# Editing a minibinder against a CARD domain-containing protein

An aspartate sits among the phenylalanines at one end of the binding site, a negative charge on a largely hydrophobic, helical surface. The target is a CARD domain-containing protein from Sinocyclocheilus, and the binder is a 70-residue minibinder that meets it with two helices.

Target sequence: MIFFLFVFPDCQMFLKKNFSLLVQNVKNIDPIIDDLVDLHPESAANVRAKSTDQEKMRKLLEQLLKVVLFTHQISSMLL

Starting binder: DEDDDEDIDSLIKTLKLLIKIAIIMKKLVEVLLEIINGDDDDDDDDHDKKIKKLIKKLKKLYKKFRKSIK

All structures and outcomes here are computed, not measured. Each mutant is compared with the parent, the best design so far. Edits are always in the binder, and target residues are labelled as such.

## I12E and I69V

I12, in helix 1, rests on target V26 and I32; I69, in helix 2, on target D10 and F14. Our model suggests that these edits hinder recognition. E12 keeps only target V26, and V69 scarcely reaches target F14, so both probably give up useful hydrophobic contact.

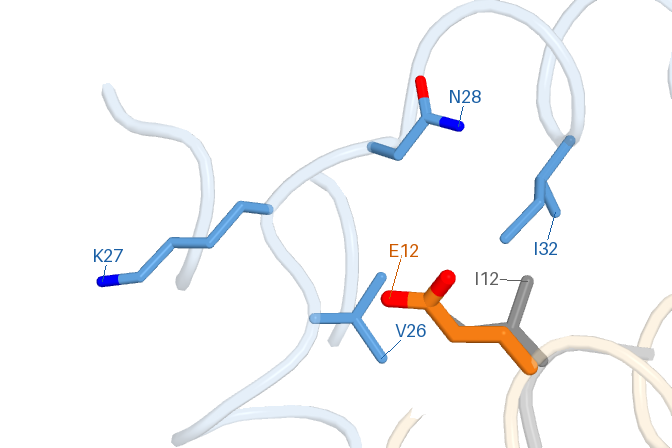
I12E near target V26 and I32, with the old side chain gray, the new one orange and target residues blue. Here and below, any dashes link polar atoms that lie close in one sampled model; only those that persist from model to model count as bonds in the text.

## K16R and M25A

In helix 1, K16 forms a salt bridge with target D35, and M25 touches target F4. The predicted interface is about as good as the parent's. R16 keeps the bridge and adds target P31 and I32, while A25 meets target F8. A gain and a loss may cancel, and the parent stays.

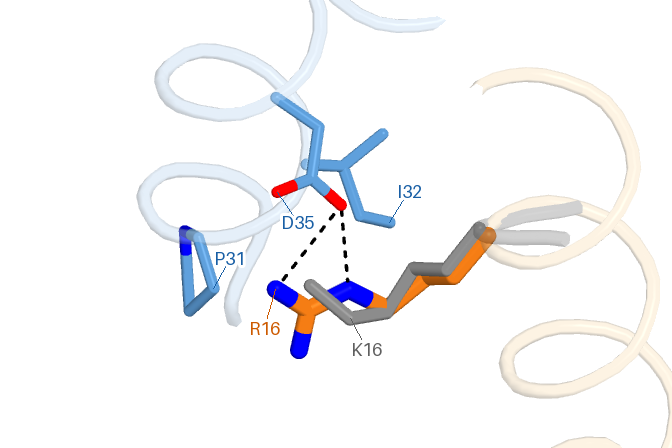
K16R beside target P31, I32 and D35.

## L58A and R66W

In helix 2, L58 lies against target F3, and R66 grazes target D10. These edits are expected to weaken the complex. A58 only brushes target F4, and W66 leans on target D10. Alanine is probably too short, and tryptophan offers the aspartate no opposite charge.

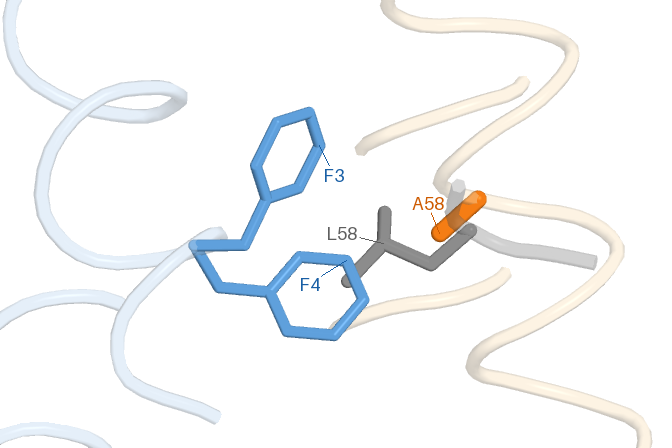
L58A with target F3 and F4.

## L15T and L18N

L15 nestles among target F14, I32, M57 and L61; L18 among target C11, F14, L15 and L64. With these edits, predicted binding weakens sharply. T15 barely reaches its neighbours, and N18 loses target F14 while hydrogen bonding to the backbone of target C11. One bond apparently cannot repay putting two polar groups into a hydrophobic patch.

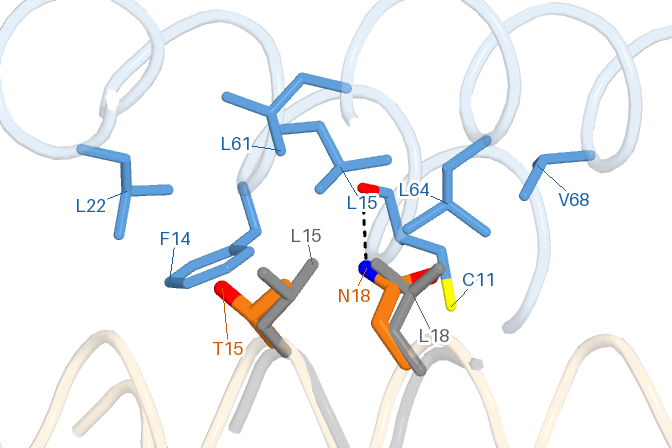
L15T and L18N amid target C11, F14, L15, L61 and L64.

## L15R and I36A

L15 occupies that same patch, while I36, far along helix 1, touches target L78. With these edits in place, modelled binding is far weaker than the parent's. The binder adopts a different pose, with R15 at target M1 and L79, and A36 at target N25. The cost of burying arginine's charge plausibly disfavors the original arrangement.

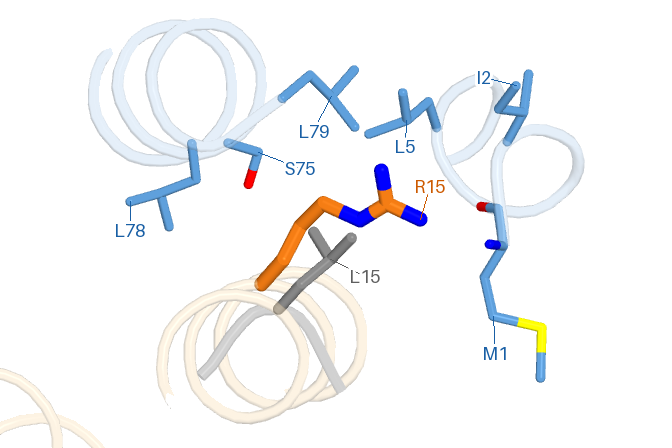
L15R near target M1 and L79, with the old binder laid onto the new pose.

## L11K and Y62F

L11 contacts target F14, N18 and L21. Y62, in helix 2, covers target F3, F6, V7 and D10, hydrogen bonding to the last. The mutant is predicted to engage the target much less strongly. K11 bonds to target N18 but leaves target F14, and F62 has no hydroxyl for target D10. The salt bridge from binder K16 also disappears; any of these losses could matter.

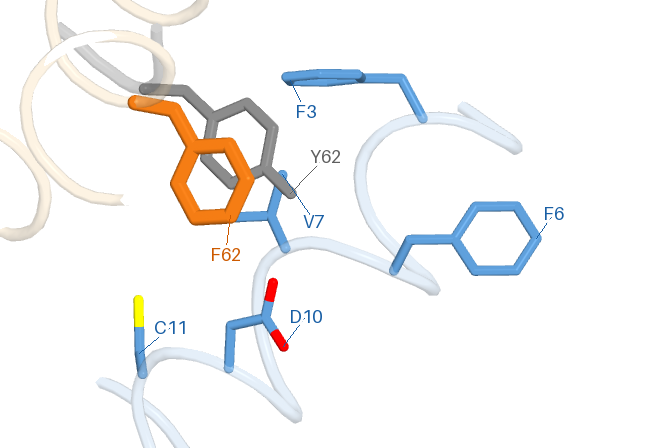
Y62F beside target F3, F6, V7 and D10.

## I36K and Y62H

I36 rests on target L78, and Y62 hydrogen bonds to target D10. Our model suggests that this pair enhances recognition. K36 still touches target L78, presumably through its aliphatic stem. H62 gives up target F3 but keeps the hydrogen bond, and binder R66 now settles against target D10. The smaller polar ring may suit the aspartate's surroundings, though neither edit is tested alone. This mutant becomes the parent.

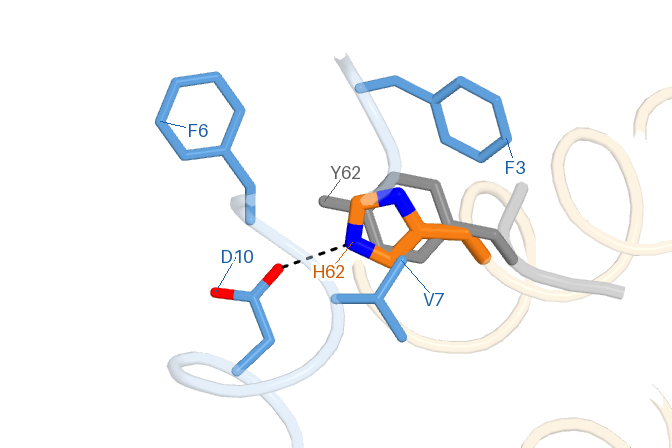
Y62H with target F3, F6, V7 and D10.

## I8V and M25I

I8 touches target L22, N25 and V26, while M25 in this parent reaches target V7, T71 and H72. The predicted interface is worse than the parent's. V8 loses target L22, and I25 trades its partners for target F8. Both shorter side chains probably lack the necessary reach.

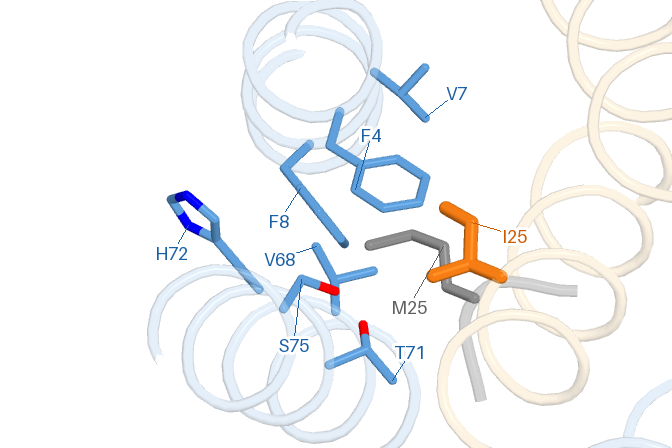
M25I among target V7, F8, T71 and H72.

## L33P and K36R

L33 and K36 both rest on target L78. The edits are expected to weaken the complex. P33 retains that contact, but R36 finds no lasting partner. Proline lacks a backbone amide hydrogen and may also unsettle this end of helix 1.

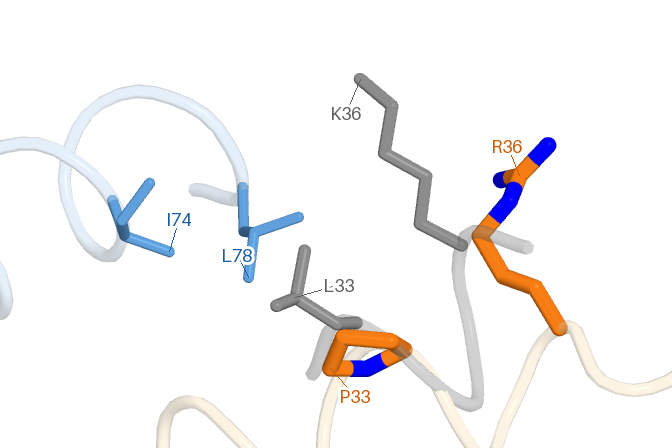
L33P and K36R near target I74 and L78.

## L15M and I69K

L15 touches target F14, I32, M57 and L61, and I69 touches target F14. With these edits, computed binding weakens. K69 keeps its contact, whereas M15 exchanges target F14 and L61 for L60. Hydrophobicity alone may be insufficient at position 15, where leucine's branched shape seems to fit better.

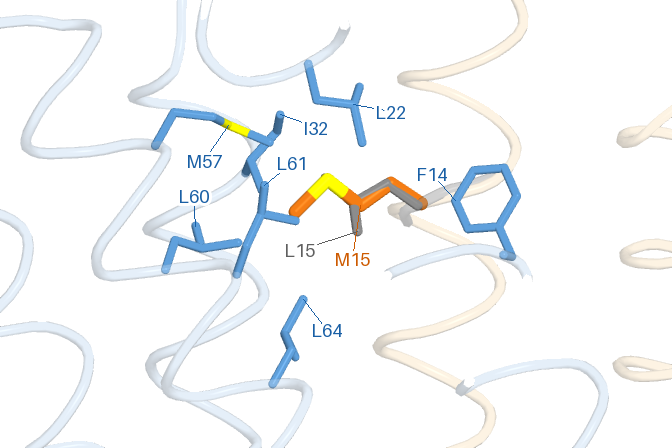
L15M amid target F14, I32, M57, L60 and L61.

## D1S and K16R

D1, in the binder's N-terminal loop, has no stable target contact; K16 pairs with target D35. With these edits in place, predicted binding is stronger than the parent's. S1 also stays clear, while R16 again keeps the bridge and adds target P31 and I32. That extra packing may help, and M25A may have masked it earlier, but a contribution from D1S cannot be excluded. Both edits pass into the new parent.

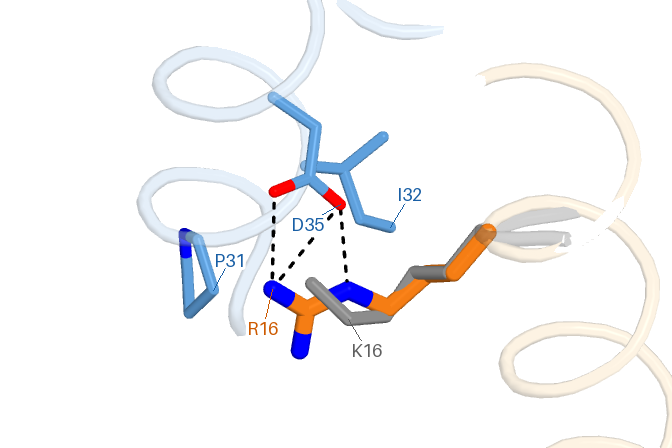
K16R alongside target P31, I32 and D35.

## I8R and F65Y

I8 lies on target L22, N25 and V26; F65, in helix 2, on target D10, C11 and F14. The mutant is modelled to engage the target far less strongly. R8 leaves target L22 and V26 and approaches the like-charged target K27. Y65 bonds to the backbone of target D10 but loses target C11 and F14. Repulsion and lost packing probably outweigh the new bond.

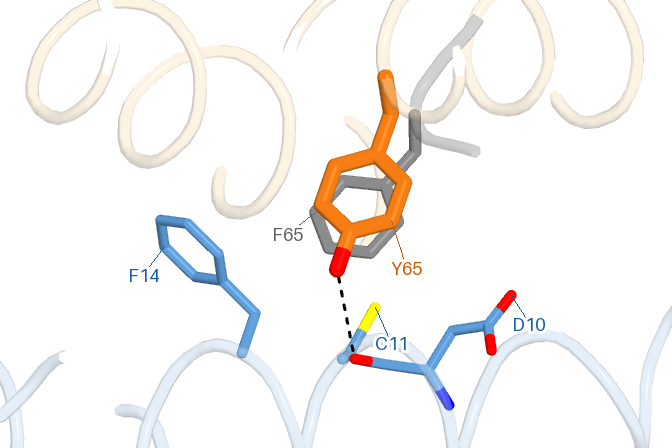
F65Y with target D10, C11 and F14.

## A22L and V29I

In helix 1, A22 touches target L39, and V29 touches target T71, I74 and S75. Our model suggests that these edits leave recognition essentially unchanged. L22 adds target V67 and V68, while I29 exchanges target T71 and S75 for L78. This stretch seems to tolerate larger hydrophobic groups without rewarding them, and neither edit is kept.

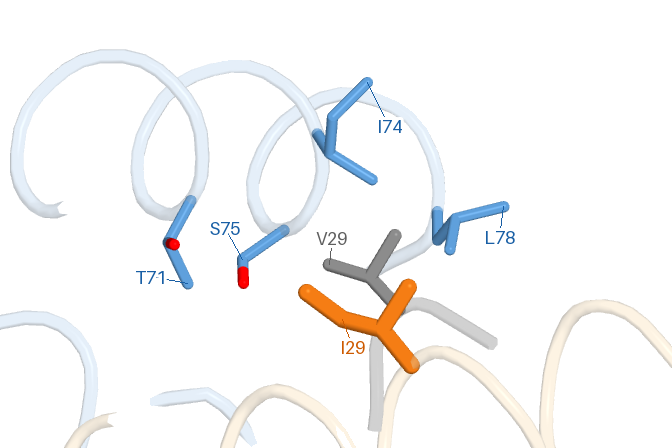
V29I near target T71, I74, S75 and L78.

## L32I and H62F

L32 contacts target L78 and L79; H62 touches target F6 and V7 and hydrogen bonds to target D10. The computed interface is poorer than the parent's. I32 loses target L79, and F62 packs without the hydrogen bond. Both mutants carrying F62 fall behind, suggesting that the aspartate favors a polar partner.

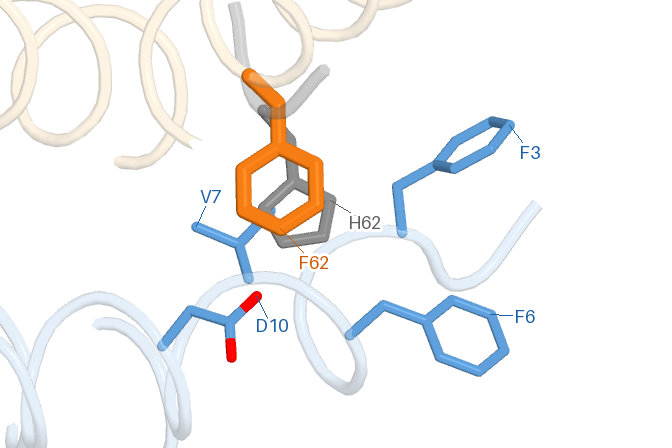
H62F beside target F6, V7 and D10.

## I23K and K26R

I23 lies against target D38 and L39, and K26 hydrogen bonds to the backbone of target L39. These edits are expected to leave the complex about as strong. R26 preserves its bond, while K23 adds a salt bridge to target D38 and a bond to the backbone of target D35. Displacing water from these groups may cost what the bonds return. The parent stays.

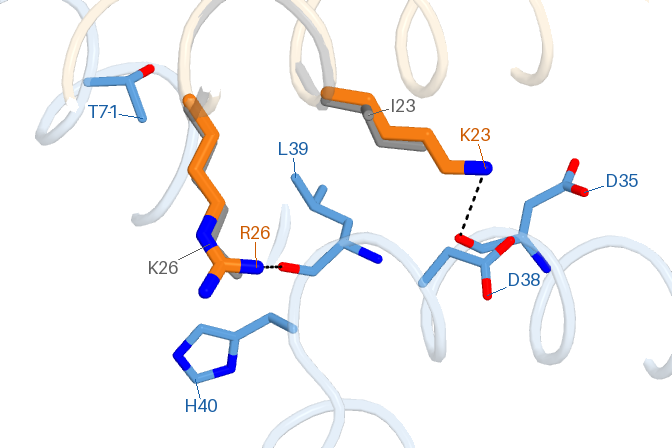
I23K and K26R near target D35, D38 and L39.

## L11Y and I12W

L11 touches target F14, N18 and L21, and I12 touches target V26 and I32. With these edits, predicted binding weakens greatly. Y11 loses target N18, while W12 adds target L22, N25 and M57. Elsewhere, binder I8 leaves target V26 and binder K26 loses its hydrogen bond. The bulky rings may disturb how helix 1 sits.

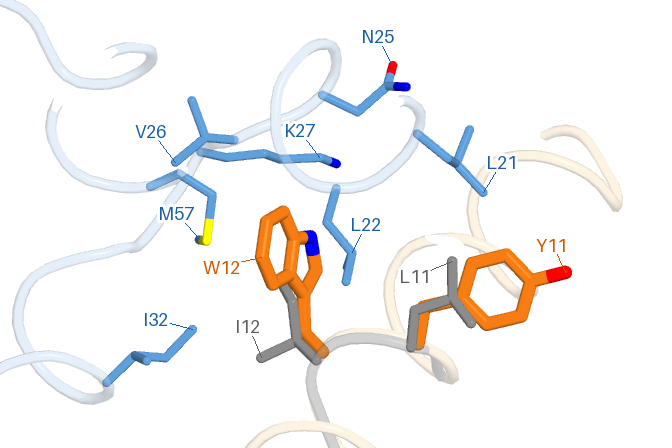
L11Y and I12W among target L21, L22, N25, V26, I32 and M57.

## The design with D1S, K16R, I36K and Y62H

The best design carries these four edits. It is predicted to bind far better than the starting binder, with a confidently modelled interface.

Final binder: SEDDDEDIDSLIKTLRLLIKIAIIMKKLVEVLLEIKNGDDDDDDDDHDKKIKKLIKKLKKLHKKFRKSIK

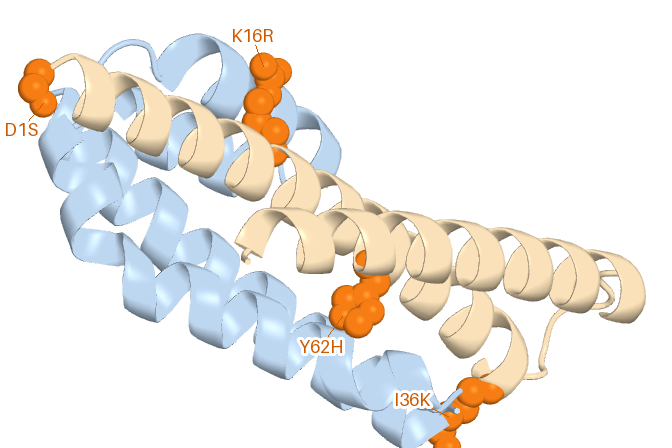
The final complex, with the target pale blue, the binder pale orange and side chains that differ from the start as orange spheres.

Because the edits come in pairs, preferences at single positions remain inferences. The predictions favor aliphatic side chains along helix 1: I8 and I12 around target V26, and L11, L15 and L18 around target F14, L61 and L64. Farther along, they favor M25 reaching target T71 and H72, and L32 and L33 covering target L78, where K36 is also accommodated. In helix 2, they favor L58 on target F3, with F65 and I69 on target F14.

Polar groups are favored opposite two target aspartates: R16 pairs with target D35, while H62 hydrogen bonds to target D10 and R66 forms a salt bridge with it. Positions 22, 23, 26 and 29 appear more tolerant.

The predictions argue against polar or charged replacements in the hydrophobic patch, especially at position 15, and against a positive charge near target K27. They also disfavor bulky aromatics at positions 11 and 12 together, proline at 33, and phenylalanine at 62.